# Minibinder variants against a bacterial Fido domain-containing protein

The target was a bacterial Fido domain-containing protein, with this sequence: MGETGTGRLEPVWIEKAVALAIHDRQLAEHGGSVGTRDEGMLESALARPVHQWTYGEEDRCHLAAAYAFGIARNHPFVDGNKRTGWVLARLFLALNRIELRFEAAAAIKAMLELAAGNLSQKELADWFRAHLLSP

The starting minibinder had this sequence: DDFDAFARLLVERIKAFSAAPEGDLPRVFEELKAAFRRYAEEHGVSPDGDEELLKLLLANVRR

Predicted complex (target, then binder):
């Protein structure tokens, strides 16, 4: 591990092409209509965590939640927005070396609350933080 | 109905991409293709597109 600017290590970000491929896979597994409803809304959702980091957000759990929440709120796809958002959040944490541990029932409940509009970005970040795999 | 199953596959395999020396990437890539194929068989979905996704993930991880 090199010695770098110790105040701010930039996260590994998810590229649009990766998000599109993940969305295609979610439709293949779970069904739904193909297509991107609004590409600008997709780009905006993917930029959300980058902007938050740029303006001082260091918590990777918060940034991961921004991916899920941004896709779920912006609704860039015809179908599969919430599932895609969830997978993107999990991928972001993995790309940045953060592991979670949780029971399937807890994750299902969180996803249903996100889908219903009953879970804020902060609450989802808190959920990820509560399920970090401790050393 | 396991909506997190694909995310678990990705999480598990990102470690392999991130840890692999450049010279090992072809071997690791073939192992990952095999893992994605097994996943597709287990979930009754086509593996079409999985190789392209893996290429995109490798490029994303190794930036």
């Amino acid at each position: 591990m090199g010695e770098t600017g110790t105040g701010r290590l930039e996260p590994v970000w998810i590229e649009k092409a990766v998000a599109l491929a993940i969305h295609d896979r979610q439709l293949a597994e779970h069904g739904g209509s193909v297509g991107t409803r609004d590409e600008g809304m997709l780009e905006s959702a993917l930029a959300r965590p980058v902007h938050q980091w740029t303006y001082g957000e260091e918590d990777r759990c918060h940034l991961a939640a921004a991916y899920a929440f941004g896709i779920a709120r912006n609704h860039p796809f015809v179908d599969g927005n919430k599932r895609t958002g969830w997978v993107l959040a999990r991928l972001f944490l993995a790309l940045n070396r953060i592991e979670l541990r949780f029971e399937a029932a807890a994750a299902i409940k969180a996803m249903l609350e996100l889908a219903a509009g009953n879970l804020s970005q902060k609450e989802l970040a808190d959920w990820f933080r509560a399920h970090l795999l401790s050393p | 109905d396991d909506f997190d199953a694909f995310a678990r596959l990705l999480v598990e395999r990102i470690k392999a991409f991130s840890a692999a020396p450049e010279g090992d990437l072809p071997r690791v890539f073939e192992e990952l293709k095999a893992a994605f194929r097994r996943y597709a068989e287990e979930h009754g979905v086509s593996p079409d597109g999985d190789e392209e996704l893996l290429k995109l993930l490798l490029a994303n991880v190794r930036r």

All structures and outcomes below are a model's predictions, plausible but never checked by experiment.

Round 1. The binder's phenylalanine 3 was changed to lysine, and predicted binding became far weaker. From a loop just ahead of the first helix, Phe3 had rested against the target's Trp86, Ala107, Ile108 and Met111. With lysine there, the binder could not be placed reliably on the target, probably because a charged side chain is costly to bury in such a nonpolar patch. The starting sequence remained the working design.

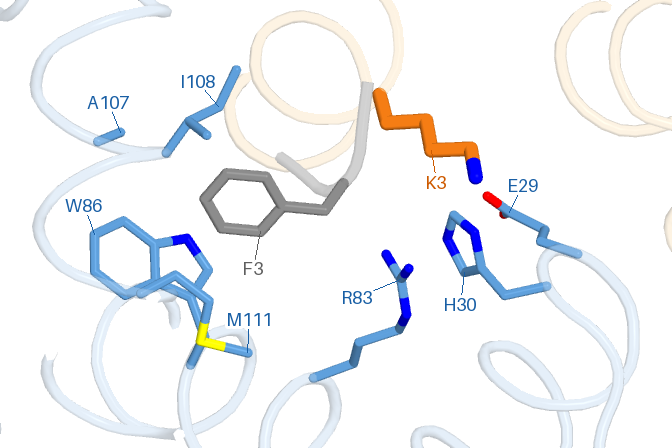
Phenylalanine 3 (old side chain, gray) to lysine (new, orange), laid onto the earlier pose, with target residues including Trp86, Ile108 and Met111 in blue. Here and below, any dashes link polar atoms that lie close in one sampled model; only those that persist from model to model count as bonds in the text.

Round 2. Changing phenylalanine 3 to isoleucine left predicted binding about the same. The smaller side chain still met the target's Ile108 and Met111, though it no longer reached Trp86 or Ala107. This suggests that hydrophobic contact matters more here than an aromatic ring. Phe3 stayed.

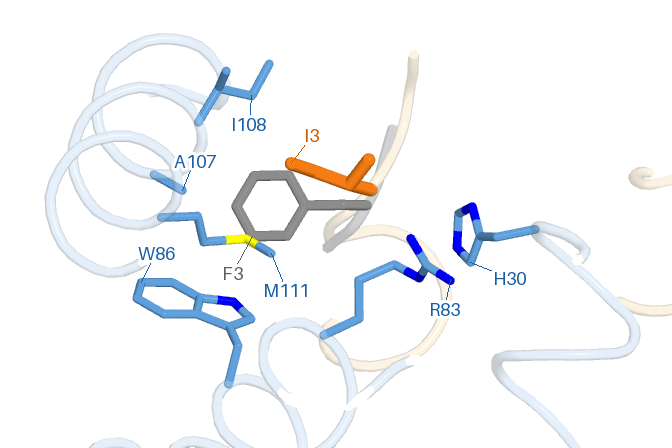
Phenylalanine 3 to isoleucine, with the target's Trp86, Ala107, Ile108 and Met111.

Round 3. Valine 45 to serine, in the loop between the binder's second and third helices, gave stronger predicted binding. Valine had simply leaned on the target's Glu29. Serine kept that contact and added a hydrogen bond to the target's Arg25, against which the binder's Asp50 now also packed. A small hydroxyl group plausibly suits this charged surface better than valine's methyl groups do. Ser45 entered the working design.

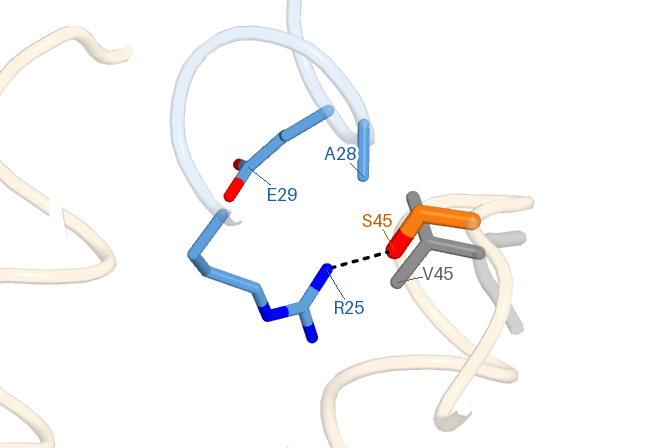
Valine 45 to serine, beside the target's Arg25, Ala28 and Glu29.

Round 4. In the third helix, aspartate 50 to glycine made no appreciable difference to predicted binding. Aspartate's salt bridge and packing with the target's Arg25 disappeared, and the binder's Phe36 took over from Tyr39 against that arginine. The binder's Phe6 also gained contact with the target's Ile22 and Val87. The new packing may have offset the loss, or the salt bridge may have contributed little. Asp50 was retained.

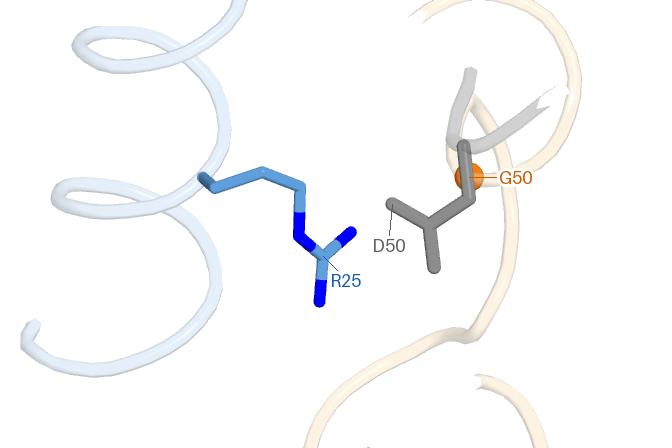
Aspartate 50 to glycine, with the target's Arg25.

Round 5. With leucine 56 changed to proline, predicted binding was much weaker. Leu56 had touched the target's Ala17 from the third helix, and the variant gave no dependable arrangement of the complex. Proline lacks the backbone hydrogen that a helix needs for its internal bonding, so it probably distorted the helix as well as removing leucine's contact. The substitution was dropped.

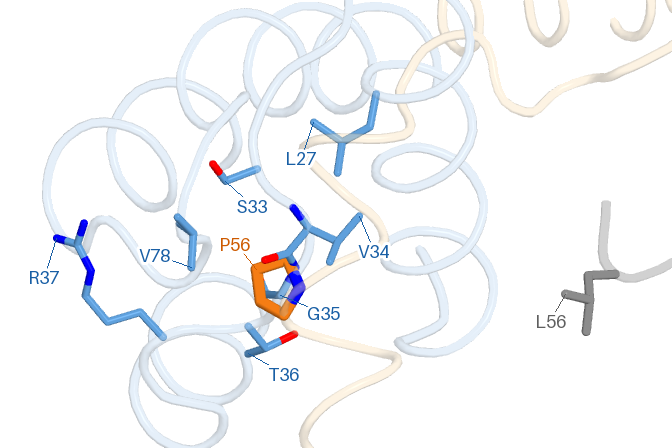
Leucine 56 to proline, laid onto the earlier pose, with the target's Leu27, Ser33 through Arg37, and Val78.

Round 6. Arginine 8 to alanine, in the first helix, left predicted binding essentially unchanged. Both side chains only grazed the target's Arg90, so removing the long, positively charged one apparently cost little and relieved little. The working design kept Arg8.

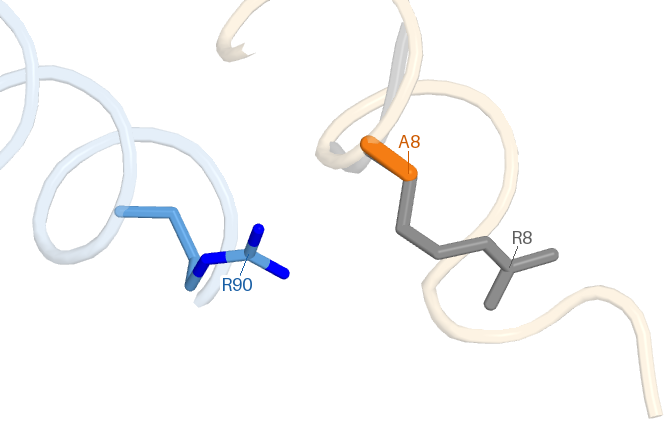
Arginine 8 to alanine, near the target's Arg90.

Round 7. Changing valine 11 to isoleucine weakened predicted binding. Either residue sat against the target's Arg90 and Ala94 from the first helix, and the differences appeared farther away. The binder's Ser46 gained a backbone hydrogen bond to the target's Arg25, but Ser45 lost its packing against the target's Glu29, and Asn60 lost both its packing and its hydrogen bond with the target's Glu15. In this version of the binder, the extra carbon may have nudged the whole fit. Val11 stayed.

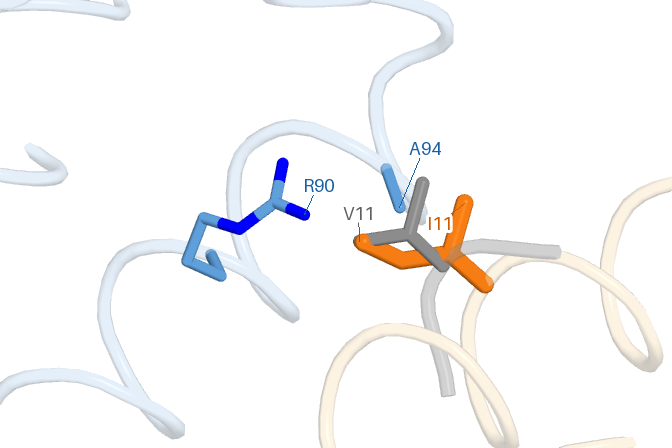
Valine 11 to isoleucine, with the target's Arg90 and Ala94.

Round 8. Leucine 32 to serine, in the second helix, made predicted binding stronger. Neither residue had any consistent contact with the target, so the contacts do not explain the gain. Ser32 was carried forward alongside Ser45.

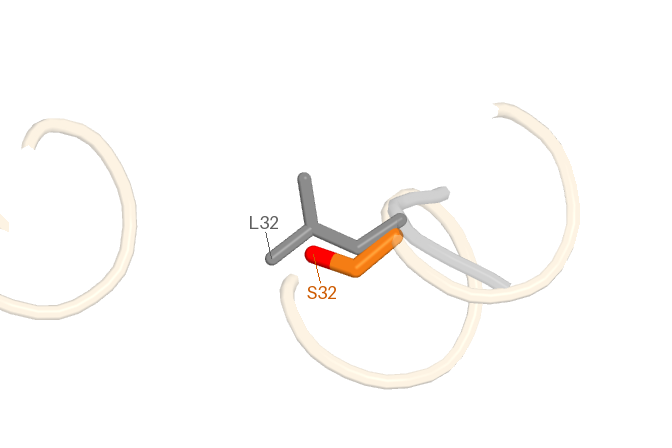
Leucine 32 to serine, with no target residue close enough to draw.

Round 9. When leucine 56 was changed to glycine, predicted binding came out weaker. Leucine's contact with the target's Ala17 was gone, and glycine merely brushed Val18. The binder's Asn60 also stopped packing against the target's Glu15 and Val18, as did Asp50 against the target's Arg25. Glycine, like proline, is a poor helix former, so both results fit a need for a side chain that supports the helix while reaching the target. Leu56 was kept.

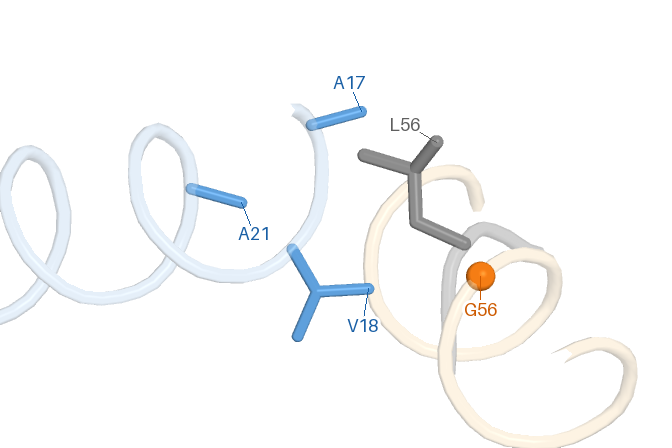
Leucine 56 to glycine, with the target's Ala17, Val18 and Ala21.

Round 10. In the first helix, isoleucine 14 to valine strengthened predicted binding. The shorter residue kept the target's Ala94 and Leu95 but gave up Leu91. Elsewhere, the binder's Phe3, Asp4 and Val61 gained packing against the target's Arg83, Trp86 and Leu95, respectively, while Phe3 lost it with Ala107 and Lys15 with Glu99. Trimming a carbon may have let the helices settle more comfortably onto the target. Val14 joined the working design.

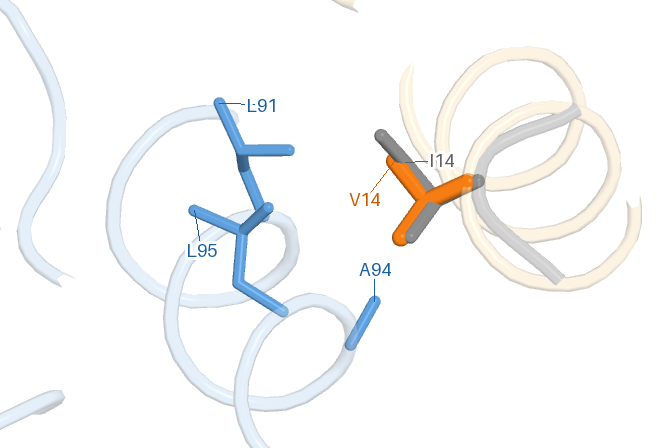
Isoleucine 14 to valine, with the target's Leu91, Ala94 and Leu95.

Round 11. Arginine 63 to phenylalanine, at the binder's C-terminus, led to weaker predicted binding. Arginine had only a glancing contact with the target's Glu15, and phenylalanine found no lasting partner. The binder's Val61 also came away from the target's Leu95. A positive charge near Glu15 may help even without close contact, whereas an exposed ring offers nothing comparable. Arg63 remained.

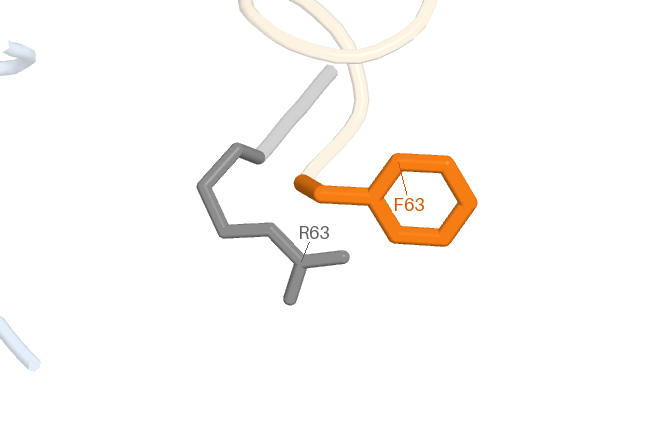
Arginine 63 to phenylalanine, with the old binder laid onto the new pose and no target residue near enough to draw.

Round 12. After aspartate 4 was changed to tryptophan, predicted binding was weaker. From the start of the first helix, Asp4 had formed a salt bridge with the target's Arg90, hydrogen-bonded to Trp86 and nestled against Trp86 and Phe102. Tryptophan instead lay against Ala104 and Ile108, while the binder's Phe6 and Leu10 picked up the target's Val87 and Leu91, respectively. The added nonpolar contact apparently could not replace a well-matched carboxylate. Asp4 was retained.

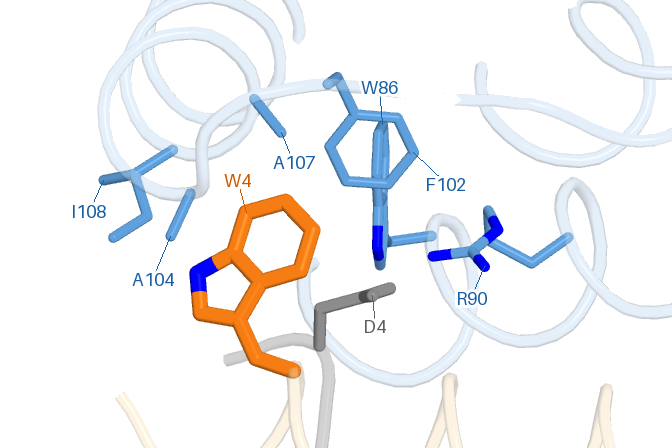
Aspartate 4 to tryptophan, with the target's Trp86, Arg90, Phe102, Ala104 and Ile108.

Round 13. Leucine 53 to phenylalanine, in the third helix, had little effect on predicted binding. Leucine had met only the target's Ala21, whereas the ring also reached Val18 and Ile22, and the binder's Phe6 gained the target's Val87. However, the binder's Tyr39 lost its packing against the target's Arg25 and Glu29, and Ser45 lost its hydrogen bond to Arg25. The gains and losses seem to have canceled, and Leu53 stayed.

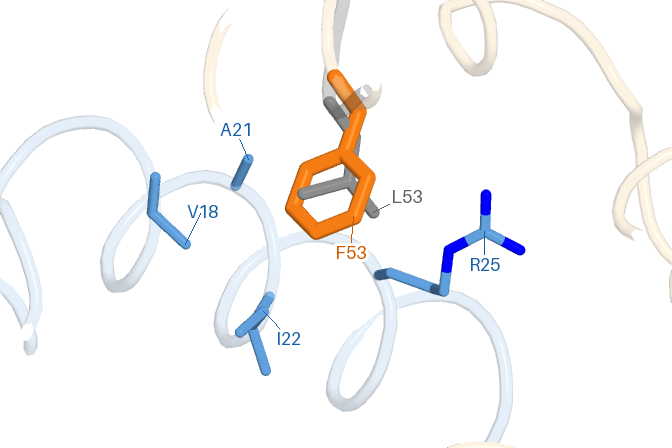
Leucine 53 to phenylalanine, with the target's Val18, Ala21, Ile22 and Arg25.

Round 14. Alanine 7 to leucine, in the first helix, gave weaker predicted binding. Both residues contacted the target's Val87 and Arg90. With leucine, though, the binder's Phe3 and Asp4 lost their hold on the target's Trp86, including the hydrogen bond, even as Leu53 gained the target's Ile22 and Arg25. The bulkier side chain probably levered the start of the helix away from Trp86. The working design kept Ala7.

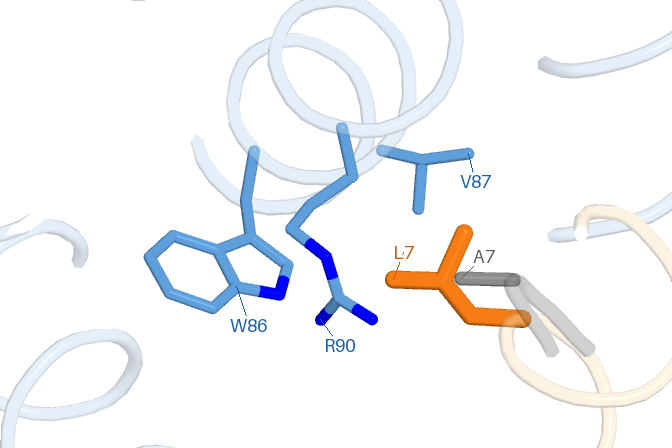
Alanine 7 to leucine, with the target's Trp86, Val87 and Arg90.

Round 15. With leucine 53 changed to arginine, predicted binding held about level. Arginine kept the contact with the target's Ala21, hydrogen-bonded to its backbone and formed a salt bridge with Asp24. It also lay against the target's Arg25, bringing like charges together. Meanwhile, the binder's Phe3, Asp4 and Leu57 lost packing against the target's Arg83, Trp86 and Leu91, respectively. Repulsion and lost packing plausibly balanced the new polar bonds, and the substitution was not adopted.

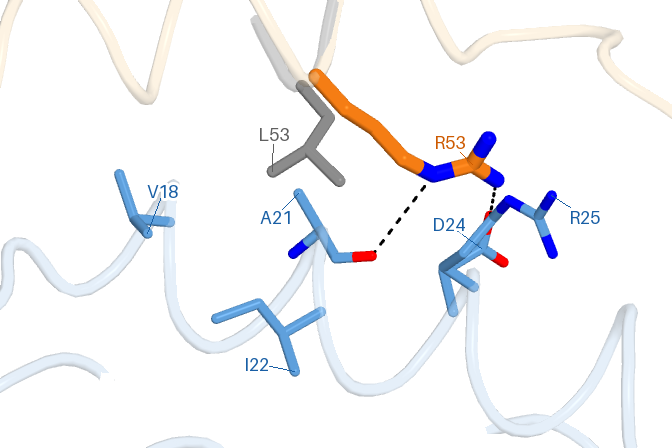
Leucine 53 to arginine, with the target's Ala21, Asp24 and Arg25.

Round 16. At the binder's N-terminus, aspartate 1 to asparagine left predicted binding much as it was. Aspartate had only skimmed the target's Ile108, and asparagine made no persistent contact, so the charge at this tip appears unimportant. Asp1 stayed.

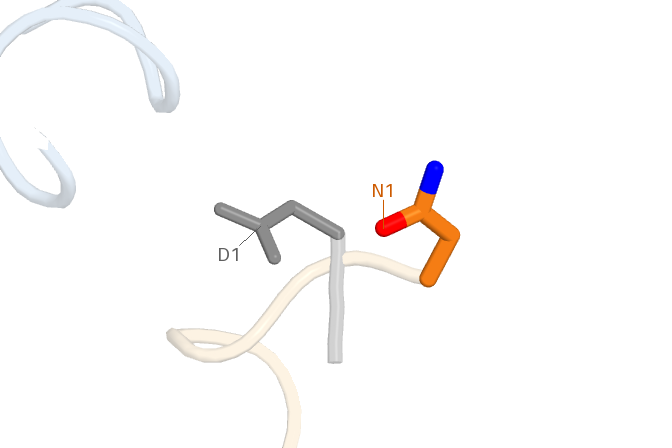
Aspartate 1 to asparagine, with the old binder laid onto the new pose and no target residue within drawing range.

Round 17. Valine 11 to isoleucine was tried again, now with Ser32 and Val14 present, and predicted binding was about the same. Isoleucine preserved the contacts with the target's Arg90 and Ala94, while the binder's Phe3 and Asp4 lost packing against the target's Arg83 and Trp86, respectively. The contrast with round 7 suggests that context matters. The smaller Val14, one helical turn away, may have made room, though its role cannot be separated from that of Ser32. Val11 was kept.

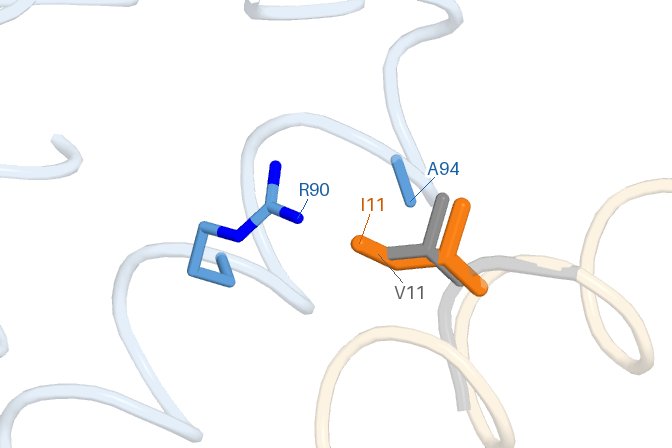
Valine 11 to isoleucine, beside the target's Arg90 and Ala94.

Round 18. Changing phenylalanine 3 to tryptophan made predicted binding neither clearly stronger nor weaker. The larger ring kept phenylalanine's contacts with the target's Lys82, Arg83, Ile108 and Met111, but neither it nor the binder's Asp4 packed against Trp86 any longer. As in round 2, the patch seemed to accept a different hydrophobic shape without rewarding it. Phe3 remained.

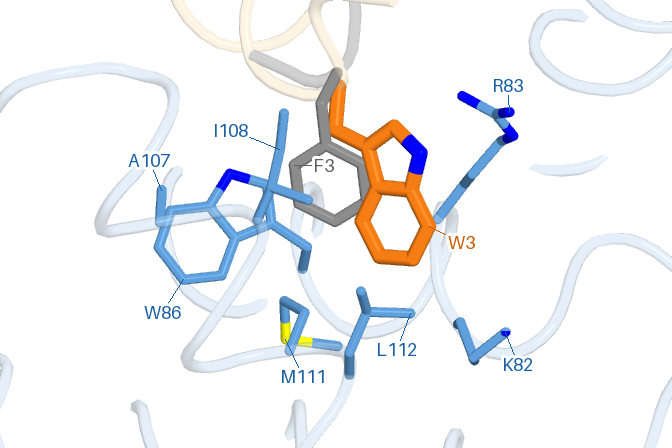
Phenylalanine 3 to tryptophan, with the target's Lys82, Arg83, Trp86, Ile108 and Met111.

The best design in the series combined isoleucine 14 to valine, leucine 32 to serine and valine 45 to serine, and its predicted binding was far stronger than that of the start. Its sequence was: DDFDAFARLLVERVKAFSAAPEGDLPRVFEESKAAFRRYAEEHGSSPDGDEELLKLLLANVRR

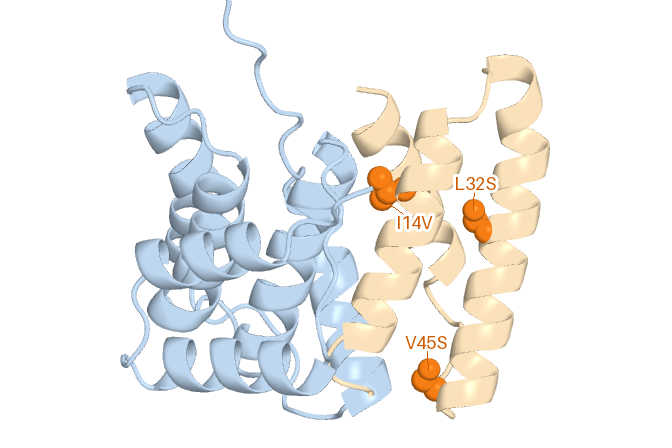
The final complex, with the target in pale blue, the binder in pale orange and the side chains that differ from the start as orange spheres.

For this target, the predictions favor a closely fitting first helix along the target surface that includes Trp86, Arg90 and Leu95. Binder position 3 calls for a sizable hydrophobic side chain against the target's Ile108 and Met111, with phenylalanine, isoleucine and tryptophan serving about equally. Position 4 favors aspartate, paired with the target's Arg90 and Trp86. Farther along, compact residues fared best: alanine at 7 and valine at 11 and 14, with isoleucine at 11 tolerated in only one context.

Near the target's Arg25 and Glu29, where the binder's Tyr39 also sits, the predictions favor a small hydrogen-bonding residue at position 45. In the third helix they prefer leucine at 56, facing the target's Ala17, while positions 50 and 53 are more forgiving. They also favor serine over leucine at 32, for reasons that remain unclear. The choices to avoid are lysine at 3, bulky side chains at 4 and 7, proline or glycine at 56, and phenylalanine in place of the terminal arginine.